An aspartate in a surface loop of a class I SAM-dependent methyltransferase from Methylobacterium lies at the centre of the site considered here, where both chains of an antibody Fv converge on it. The structures and outcomes that follow are computed by a model, plausible but untested by experiment.

The target sequence is: MDEETARLVRGSSPESMDVCEISGDAWNDFAEWKSYTSKAYPDFDVCNDPFEQKYDLIVAEQVFEHVRYPWRAAKNMFDGLKEGGYALITTPFIFHIHPTPLDCWRWTPQGMGFMLEDSGFKPENIVTGGWGNYECFLQHAIDQSHAPAVAEHHPMTNHGHIPQMVWGYARKV

The starting antibody is: VH: EVQLVQSGAEVKKPGASVKVSCKASGFDPSYPIVHWVRQRPGQGLEWIGWINILSLRTMFDPKFQGKARITVDASISTAYLELSRLRSDDTAVYYCSRVVMKYWGQGTLVTVSS VL: AVVMTQTPLSLPVTLGQPASISCKSSQSLLRLIGLSRLNWFQQRPGQSPKRLIYLISIRSSGVPDRFSGSGSGTDFTLKISRVEAEDLGVYYCWQGQYSPGTFGQGTKLEIK

Folding the sequences together gives this model.
């Protein structure tokens, strides 16, 4: 996690932000947003359907491994942002294949960074990283679950070589 | 006016069940999460769980898993908390809360005694 | 589950003076974009809880600006710059970052 990223987001009041979440509802109860919209396939295809309005934040958690054309999806998210708006993407890395209905991609932080740059974000406005550690990886392998594992008996520390999840966060400027 | 109105106090014997209601009025439909929280006499707040009233997904604190059920009747804008196999230490005030826990019901006292 | 530890549990105050309440989490509440679901609630005697602050530092509408929240990671603070009689009651921190959501034990604000 990045304190610099936290500072950038905390500079905006949630009550002034239009937020869109792709294929999820985790962010609805997170804050009193100015507006909150959830968009999901088949009613909205992030690879092909333009956004009908601009947003201050577009979130795609655990979406990009499931789409055939992730560069199109990322470009579409860039185009859907207001100036100064933010995109947030998360994807698995060390994780079982889980079709819903497709499972196409595993992303490194570097690869996600290139995709965001190719979509129009400037490199200095992109932050990527990983989440997970060796004990979380071992617990996930033991449990064989479709959800990220959190090791109960050790502190949460990240090991950059073996992330369970990869995230990317970028600002449109 | 935004309002959460809960059902009245209940007295139950150990082993019984209770169903507490929480009727919502004036709420923005884009805020579908309803939380349930309890407070035992002289103690702090304990989170029980939530329901998303649109998707009907629920989440519970593990200590309430299998003891608590959360349901909704959308036709009357009412959420319910049902507790089964009541014990005396389930005596508490039970609250519902919505919109990032901004709005709270008045609380429902459930007393479990022999 | 994430344990939220408040200190002090009882806080005697003199009206007009500042007050400060600490809340520490058993694990970091920082996540991907640095937003933390850390809230503060006030409960006056005989009343339902009232949300004072959410996302660490955002005051709810109608909450006086003498209340402020700060912190990050595992350490969070609620401050009251000048305590008034209406501020007496119990204050709870709460995290919703990780399931299950958890409250601190409460801090009772009372007159010396």
């Amino acid at each position: 996690m990045d304190e610099e990223t936290a500072r950038l987001v905390r500079g905006s009041s949630p009550e002034s932000m239009d937020v869109c979440e792709i294929s999820g509802d985790a962010w609805n109860d997170f804050a009193e947003w100015k507006s909150y919209t959830s968009k999901a396939y088949p009613d909205f295809d992030v690879c092909n359907d333009p956004f009908e309005q601009k947003y201050d934040l577009i979130v795609a958690e655990q979406v990009f491994e499931h789409v055939r054309y992730p560069w199109r999806a990322a470009k579409n998210m860039f185009d859907g942002l207001k100036e100064g708006g933010y995109a947030l993407i998360t994807t698995p890395f060390i994780f079982h294949i889980h079709p819903t209905p497709l499972d196409c991609w595993r992303w490194t932080p570097q690869g996600m960074g290139f995709m965001l740059e190719d979509s129009g974000f400037k490199p200095e406005n992109i932050v990527t990283g990983g989440w997970g550690n060796y004990e979380c990886f071992l617990q996930h392998a033991i449990d064989q679950s479709h959800a990220p594992a959190v090791a109960e008996h050790h502190p949460m520390t990240n090991h950059g070589h073996i992330p369970q999840m990869v995230w990317g966060y970028a600002r449109k400027v | 006016e935004v309002q959460l109105v809960q059902s009245g106090a209940e007295v139950k014997k150990p082993g019984a069940s209770v169903k507490v209601s929480c009727k919502a009025s004036g709420f923005d439909p884009s805020y579908p999460i309803v939380h349930w929280v309890r407070q035992r006499p002289g103690q702090g707040l304990e989170w029980i769980g939530w329901i998303n009233i649109l998707s009907l997904r629920t989440m519970f604190d593990p200590k309430f898993q299998g003891k608590a059920r959360i349901t909704v009747d959308a036709s009357i804008s009412t959420a319910y908390l049902e507790l089964s196999r009541l014990r005396s230490d389930d005596t508490a005030v039970y609250y519902c809360s919505r919109v990032v826990m901004k709005y709270w019901g008045q609380g429902t006292l459930v007393t479990v005694s022999s | 589950a994430v344990v939220m530890t408040q200190t002090p549990l009882s806080l005697p105050v003199t009206l007009g003076q500042p007050a400060s309440i600490s809340c520490k989490s058993s694990q970091s509440l920082l996540r991907l974009i640095g937003l933390s679901r850390l809230n503060w609630f006030q409960q006056r005697p005989g009343q339902s809880p009232k949300r004072l602050i959410y996302l660490i530092s955002i005051r709810s509408s109608g909450v006086p600006d003498r209340f402020s929240g700060s912190g990050s990671g595992t350490d969070f603070t609620l401050k009251i710059s000048r305590v008034e009689a209406e501020d007496l009651g119990v204050y709870y921190c709460w995290q919703g970052q990780y399931s299950p959501g958890t409250f601190g034990q409460g801090t009772k604000l009372e007159i010396k």

Numbering is sequential along each chain, making the target's central aspartate Asp29. Each mutant is built on, and compared with, the best design so far, called the parent.

The first mutant combines heavy-chain S30D with light-chain L32F, R37K and Y54A. Heavy-chain Ser30 hydrogen-bonds through its backbone to target Asn28. Light-chain Leu32 rests against target Leu88 and Trp167, light-chain Arg37 forms a salt bridge with target Asp29, and light-chain Tyr54 covers target Ala31 and Glu32. Computed binding goes down sharply. The model cannot place the antibody reliably, so there are no new contacts to interpret, and no single swap can be blamed.

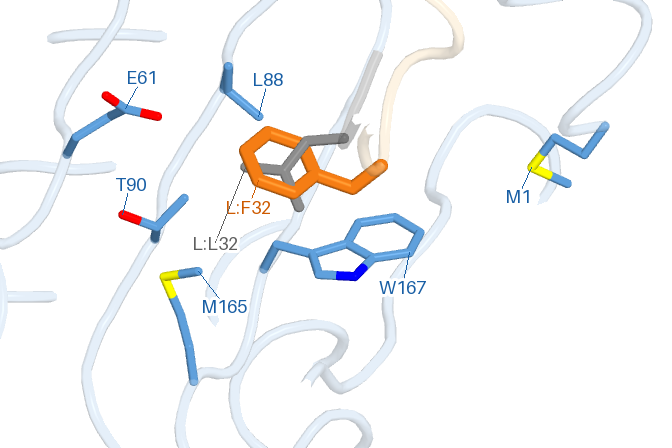
Light-chain L32F is shown near target Leu88, Met165 and Trp167, with the old side chain gray, the new one orange and target residues blue. These views use one predicted model apiece and draw its polar contacts as dashes; the text goes by what most predictions agree on, which may be fewer bonds.

Light-chain Y54G, on its own, removes the framework ring that lies over target Ala31 and Glu32. This mutant is far less likely to bind, by the model, and again has no dependable placement. Glycine probably leaves a gap against the target loop and may also loosen the antibody's backbone.

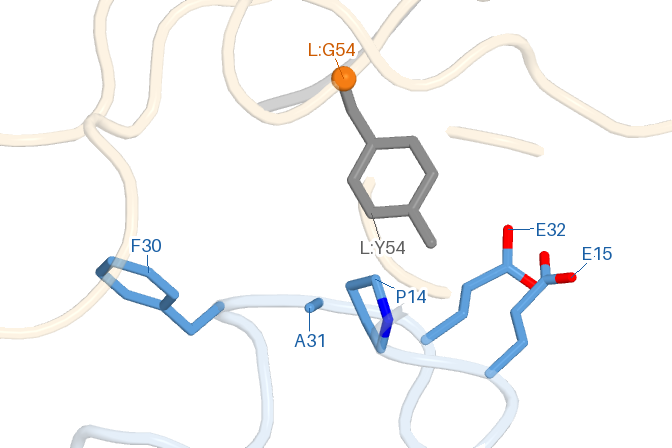
Light-chain Y54G is laid onto the parent's pose beside target Glu15, Ala31 and Glu32.

In CDR-H1, heavy-chain Y31R replaces a tyrosine that touches target Glu32 and hydrogen-bonds to the backbone of target Trp33. The modelled interface improves greatly, and the mutant becomes the parent. Arginine makes the same contacts, while heavy-chain Pro32 eases away from target Asn28, so the contacts alone do not explain the gain. A positive charge may simply suit a loop bearing target Asp25, Asp29 and Glu32.

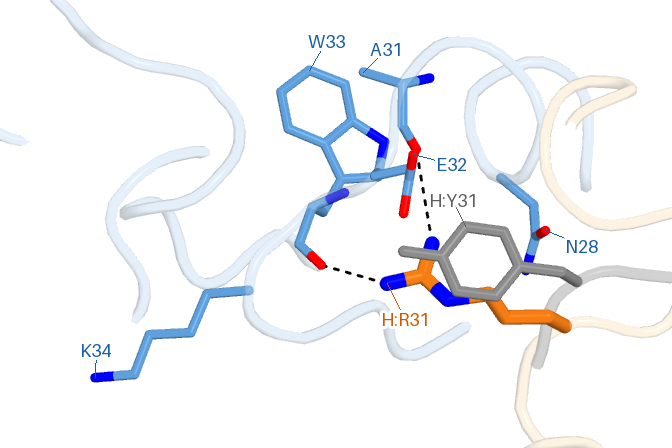
Heavy-chain Y31R appears with target Asn28, Glu32 and Trp33.

Heavy-chain P32Y is next paired with light-chain L55V in CDR-L2. The proline now only grazes target Asn28, and the leucine meets target Pro14 and Phe30. The pair outperforms the parent in silico, and both swaps are carried forward. The tyrosine lies against target Asn28 and Tyr36 and forms a backbone hydrogen bond to that asparagine, while the valine retains only the phenylalanine contact. Unlike proline, tyrosine offers a backbone NH and a broad ring, either of which could help.

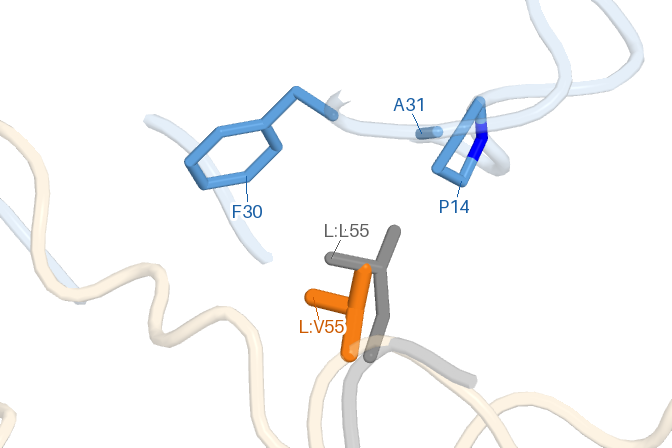
Light-chain L55V is drawn beside target Pro14, Phe30 and Ala31.

Light-chain V55L then restores leucine where valine touches target Phe30. Computed binding is essentially unchanged, and the parent keeps valine. Leucine meets the same ring, so either aliphatic side chain seems adequate. Because this mutant retains heavy-chain P32Y, it identifies that swap as the likely source of the preceding gain.

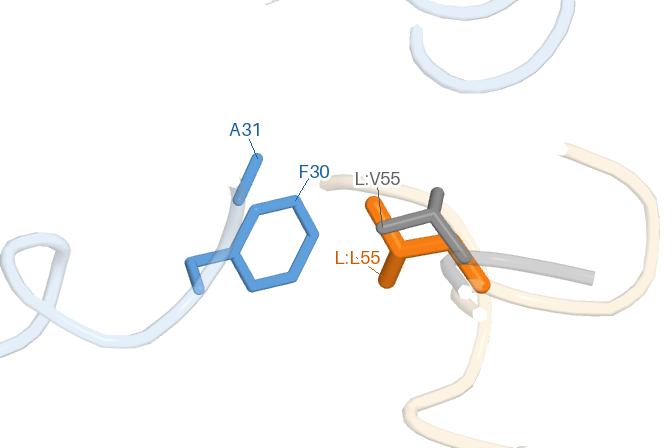
Light-chain V55L is shown with target Phe30 and Ala31.

Heavy-chain P29S alters a CDR-H1 proline that has no lasting contact with the target. The mutant performs much like the parent in silico and is not retained. Serine also stays clear of the target, and the rigidity of proline appears dispensable here.

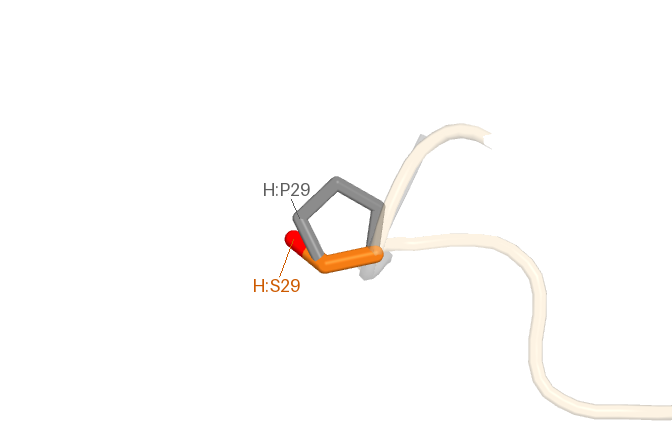
Heavy-chain P29S is shown with no target residue near enough to draw.

Two aromatic rings give way to polar side chains in heavy-chain Y32S and light-chain Y54Q. The first tyrosine contacts target Asn28 and Tyr36; the second covers target Ala31 and Glu32 and, in this parent, hydrogen-bonds to target Glu15. The modelled interface holds about level, and the parent stands. Serine hydrogen-bonds to target Asn28, while glutamine still covers target Ala31 and Glu32 and bonds to the latter's backbone. These polar contacts may compensate for the lost rings, although opposing effects of the two swaps cannot be excluded.

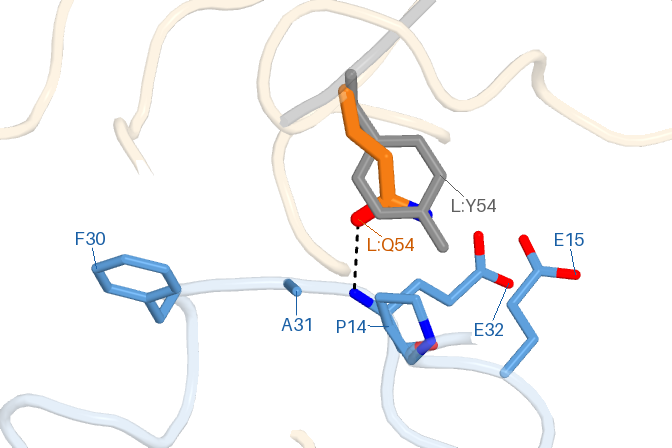
Light-chain Y54Q appears beside target Glu15, Ala31 and Glu32.

In CDR-L1, light-chain I33L changes the branching of a side chain nestled among target Val9, Trp27, Leu88 and Tyr169. The mutant is about as likely to bind, by the model, and isoleucine stays. Leucine settles against target Tyr86 and Tyr169, suggesting that this hydrophobic patch accepts more than one shape.

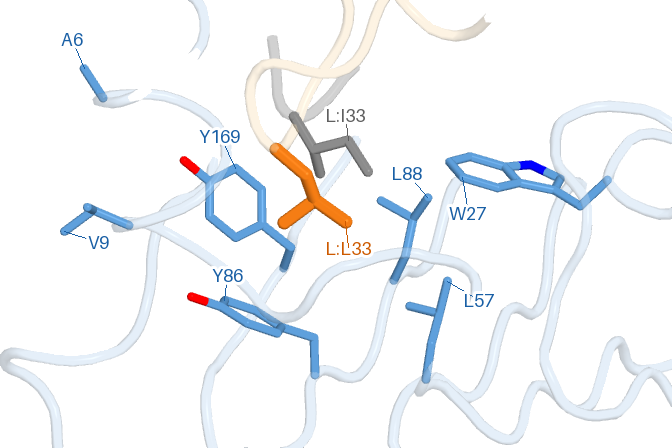
Light-chain I33L is drawn among target Val9, Trp27, Tyr86, Leu88 and Tyr169.

Another mutant joins heavy-chain S30N and N52S to light-chain I33L and V55L. Heavy-chain Ser30 bonds through its backbone to target Asn28, and heavy-chain Asn52, in CDR-H2, hydrogen-bonds to target Asp25. The light-chain isoleucine occupies the hydrophobic patch, and the valine touches target Phe30. Computed binding goes up, and all four swaps pass into the parent. Both hydrogen bonds persist, light-chain Leu33 meets target Val9, Trp27 and Tyr169, and light-chain Leu55 meets target Phe30. Each light-chain swap is neutral alone, which points to the heavy-chain swaps or to the combination, but the contacts reveal no clear cause.

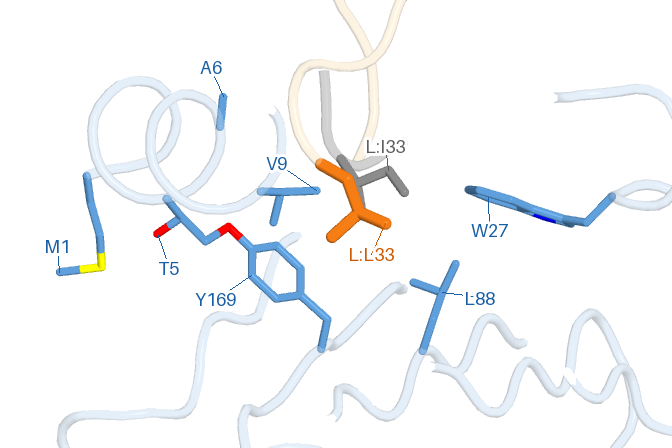
Light-chain I33L is shown with target Val9, Trp27, Leu88 and Tyr169.

Light-chain G34I and Y54W both add bulk. The glycine makes a backbone hydrogen bond to target Arg10, and the tyrosine bonds to target Glu15 while covering target Ala31 and Glu32. Together the swaps are predicted to weaken binding, and they are dropped. Isoleucine reaches target Trp27 and Phe30, and tryptophan touches the tyrosine's former partners, but both hydrogen bonds disappear. The extra nonpolar surface apparently does not repay that loss.

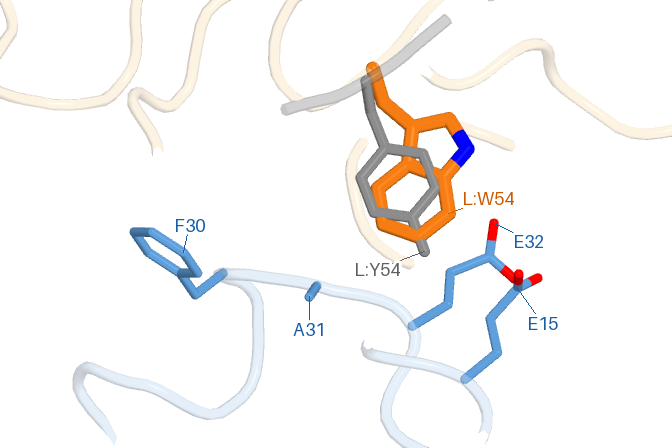
Light-chain Y54W appears with target Glu15, Ala31 and Glu32.

Heavy-chain L56G strips the side chain from a CDR-H2 residue that does not consistently reach the target. Computed binding hardly moves, leaving the parent in place. Glycine makes no contact either, so this position probably contributes little to recognition.

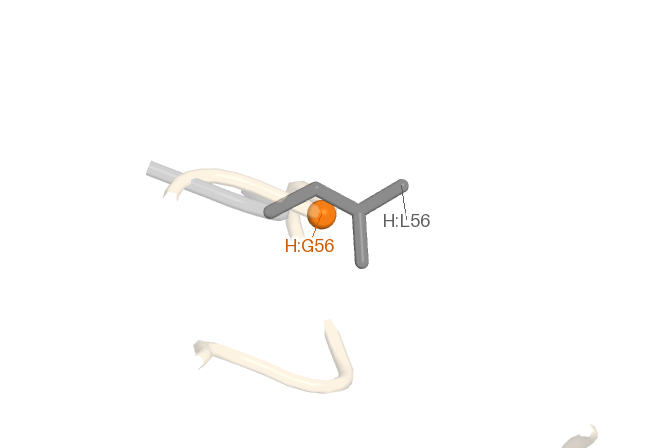
Heavy-chain L56G is shown without target residues, none being close enough to draw.

Light-chain G34K, Y54F, L55N and Y98K are introduced together. The glycine bonds to target Arg10, light-chain Tyr54 bonds to target Glu15, the leucine touches target Phe30, and light-chain Tyr98 in CDR-L3 has no regular partner. The mutant underperforms in silico and is set aside. Light-chain Lys34 merely brushes target Ala6 and Val9, the asparagine bonds to the backbone of target Phe30, and light-chain Lys98 remains unengaged. Phenylalanine touches target Glu15 but lacks the hydroxyl to bond with it. The bonds to target Arg10 and Glu15 are again lost together, a plausible cause that these swaps do not isolate.

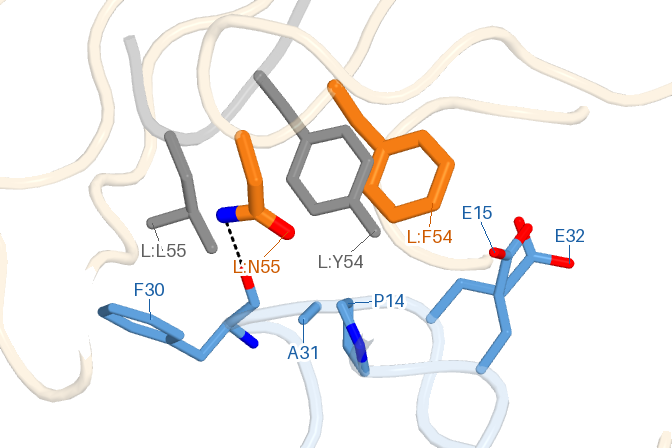
Light-chain Y54F and L55N are drawn beside target Glu15, Phe30, Ala31 and Glu32.

Heavy-chain S52R lengthens the residue that hydrogen-bonds to target Asp25, and the accompanying light-chain S99H changes one with no persistent target contact. The modelled interface deteriorates severely, and neither swap is kept. Histidine finds no partner. Arginine gains a salt bridge to target Asp25 and presses on target Ala26, but heavy-chain Asn30 and Arg31 lose their backbone-mediated bonds with the target loop. The long side chain may push CDR-H1 out of register, in which case complementary charge is no remedy for poor fit.

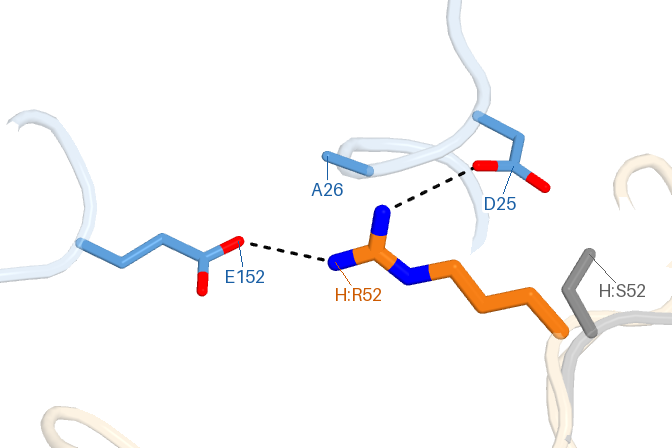
Heavy-chain S52R is shown with target Asp25, Ala26 and Glu152.

Heavy-chain Y32R and L54I come next, with light-chain R37A and P100A. The tyrosine contacts target Asn28 and Tyr36, the leucine touches target Asp25, the light-chain arginine pairs with target Asp29, and the proline skims target Glu152. This mutant is less likely to bind, by the model, so the parent remains. Heavy-chain Arg32 holds target Asn28 but not Tyr36, light-chain Ala37 touches only target Phe30, and the other two new residues make no stable contact. Losing the salt bridge to target Asp29 is probably costly, though its share cannot be separated.

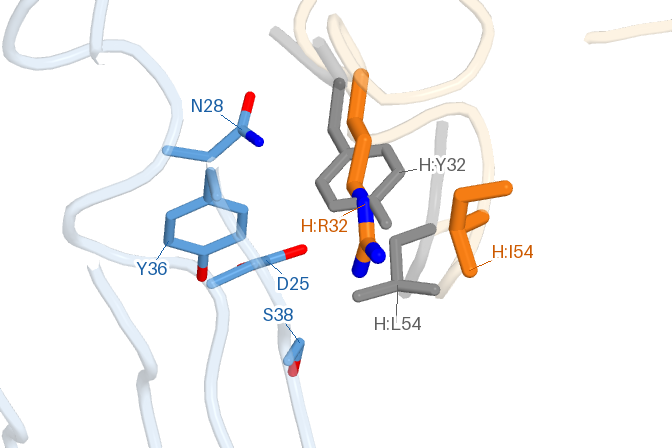
Heavy-chain Y32R and L54I appear near target Asp25, Asn28 and Tyr36.

Heavy-chain R31H is combined with light-chain L35I, R37Y and Y54N. In this parent, heavy-chain Arg31 bonds to the backbone of target Asn28 and Ala31. On the light chain, the leucine meets target Val9 and Phe30, the arginine grips target Asp29, and the tyrosine bonds to target Glu15. Computed binding goes down, and the swaps are discarded. Isoleucine adds target Trp27 to its contacts and asparagine bonds to the backbone of target Phe30, but histidine scarcely reaches the loop and the new tyrosine touches only that phenylalanine. Losing the polar contacts of both arginines is one reasonable explanation.

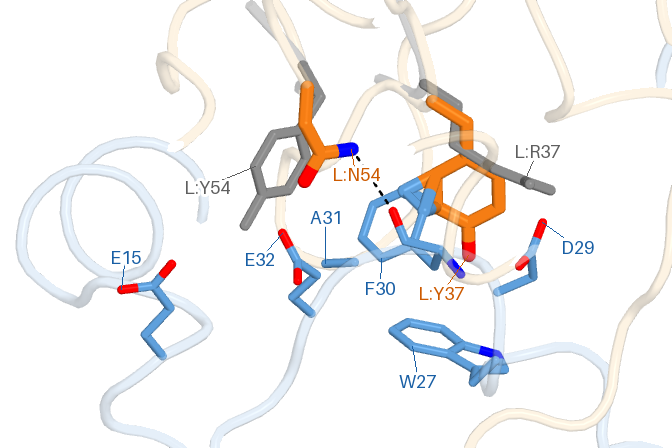
Light-chain Y54N and R37Y are drawn with target Glu15, Asp29, Phe30 and Glu32.

Heavy-chain Y32P and light-chain L33I return two positions to their starting residues. The tyrosine contacts target Asn28 and Tyr36, and the leucine lies among target Val9, Trp27 and Tyr169. The pair is predicted to weaken binding greatly and is not adopted. Isoleucine stays well seated in the patch. Proline still touches target Asn28 but gives up the backbone bond and the contact with target Tyr36, and heavy-chain Ser52 releases target Asp25. Since exchanging isoleucine and leucine is neutral in an earlier parent, proline is the likelier cause.

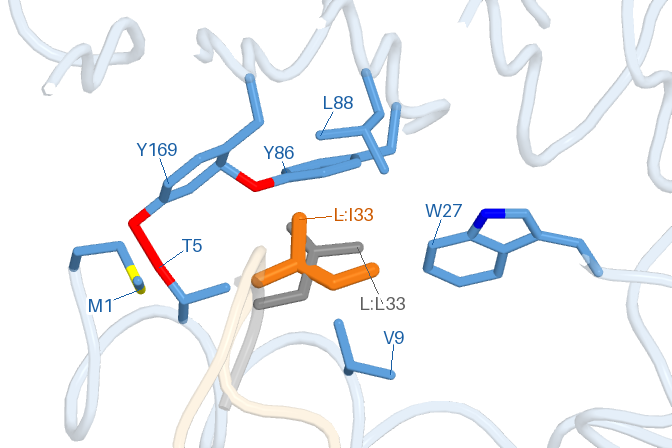
Light-chain L33I is shown among target Thr5, Val9, Trp27, Leu88 and Tyr169.

The best design overall carries heavy-chain S30N, Y31R, P32Y and N52S with light-chain I33L, and it far outperforms the starting antibody in silico.

Its sequence is: VH: EVQLVQSGAEVKKPGASVKVSCKASGFDPNRYIVHWVRQRPGQGLEWIGWISILSLRTMFDPKFQGKARITVDASISTAYLELSRLRSDDTAVYYCSRVVMKYWGQGTLVTVSS VL: AVVMTQTPLSLPVTLGQPASISCKSSQSLLRLLGLSRLNWFQQRPGQSPKRLIYLISIRSSGVPDRFSGSGSGTDFTLKISRVEAEDLGVYYCWQGQYSPGTFGQGTKLEIK

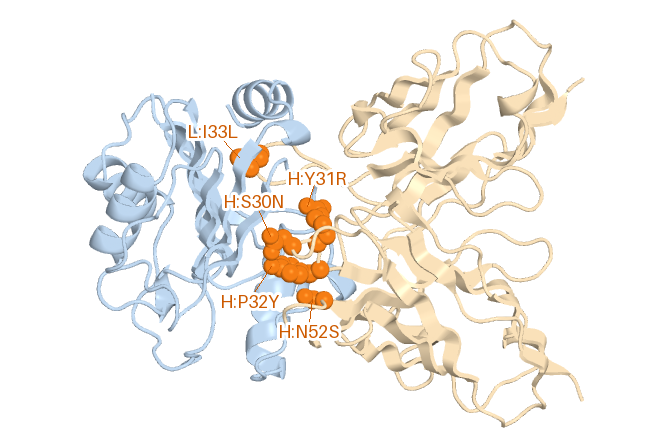
The final complex shows the target in pale blue and the antibody in pale orange, with side chains that differ from the start as orange spheres.

The predictions favor a binder that surrounds the target's acidic loop, from Asp25 to Glu32, with hydrogen bonds and well-placed positive charge. The clearest gains come from heavy-chain Arg31 and Tyr32, the latter at a position that seems to need a hydrogen bond to target Asn28. Heavy-chain His35 and light-chain Arg37 hold target Asp29, while heavy-chain Lys102 and light-chain Arg51 pair with target Glu32, although none of these is tested alone. Aliphatic side chains at light-chain positions 32, 33, 35 and 55 cover the neighbouring hydrophobic surface, and light-chain position 54 does best with one that both packs and hydrogen-bonds, such as tyrosine or perhaps glutamine. The predictions disfavor glycine there and proline at heavy-chain position 32. On the weaker evidence of combined swaps, they also disfavor arginine at heavy-chain position 52, bulk in place of light-chain Gly34, and the loss of light-chain Arg37.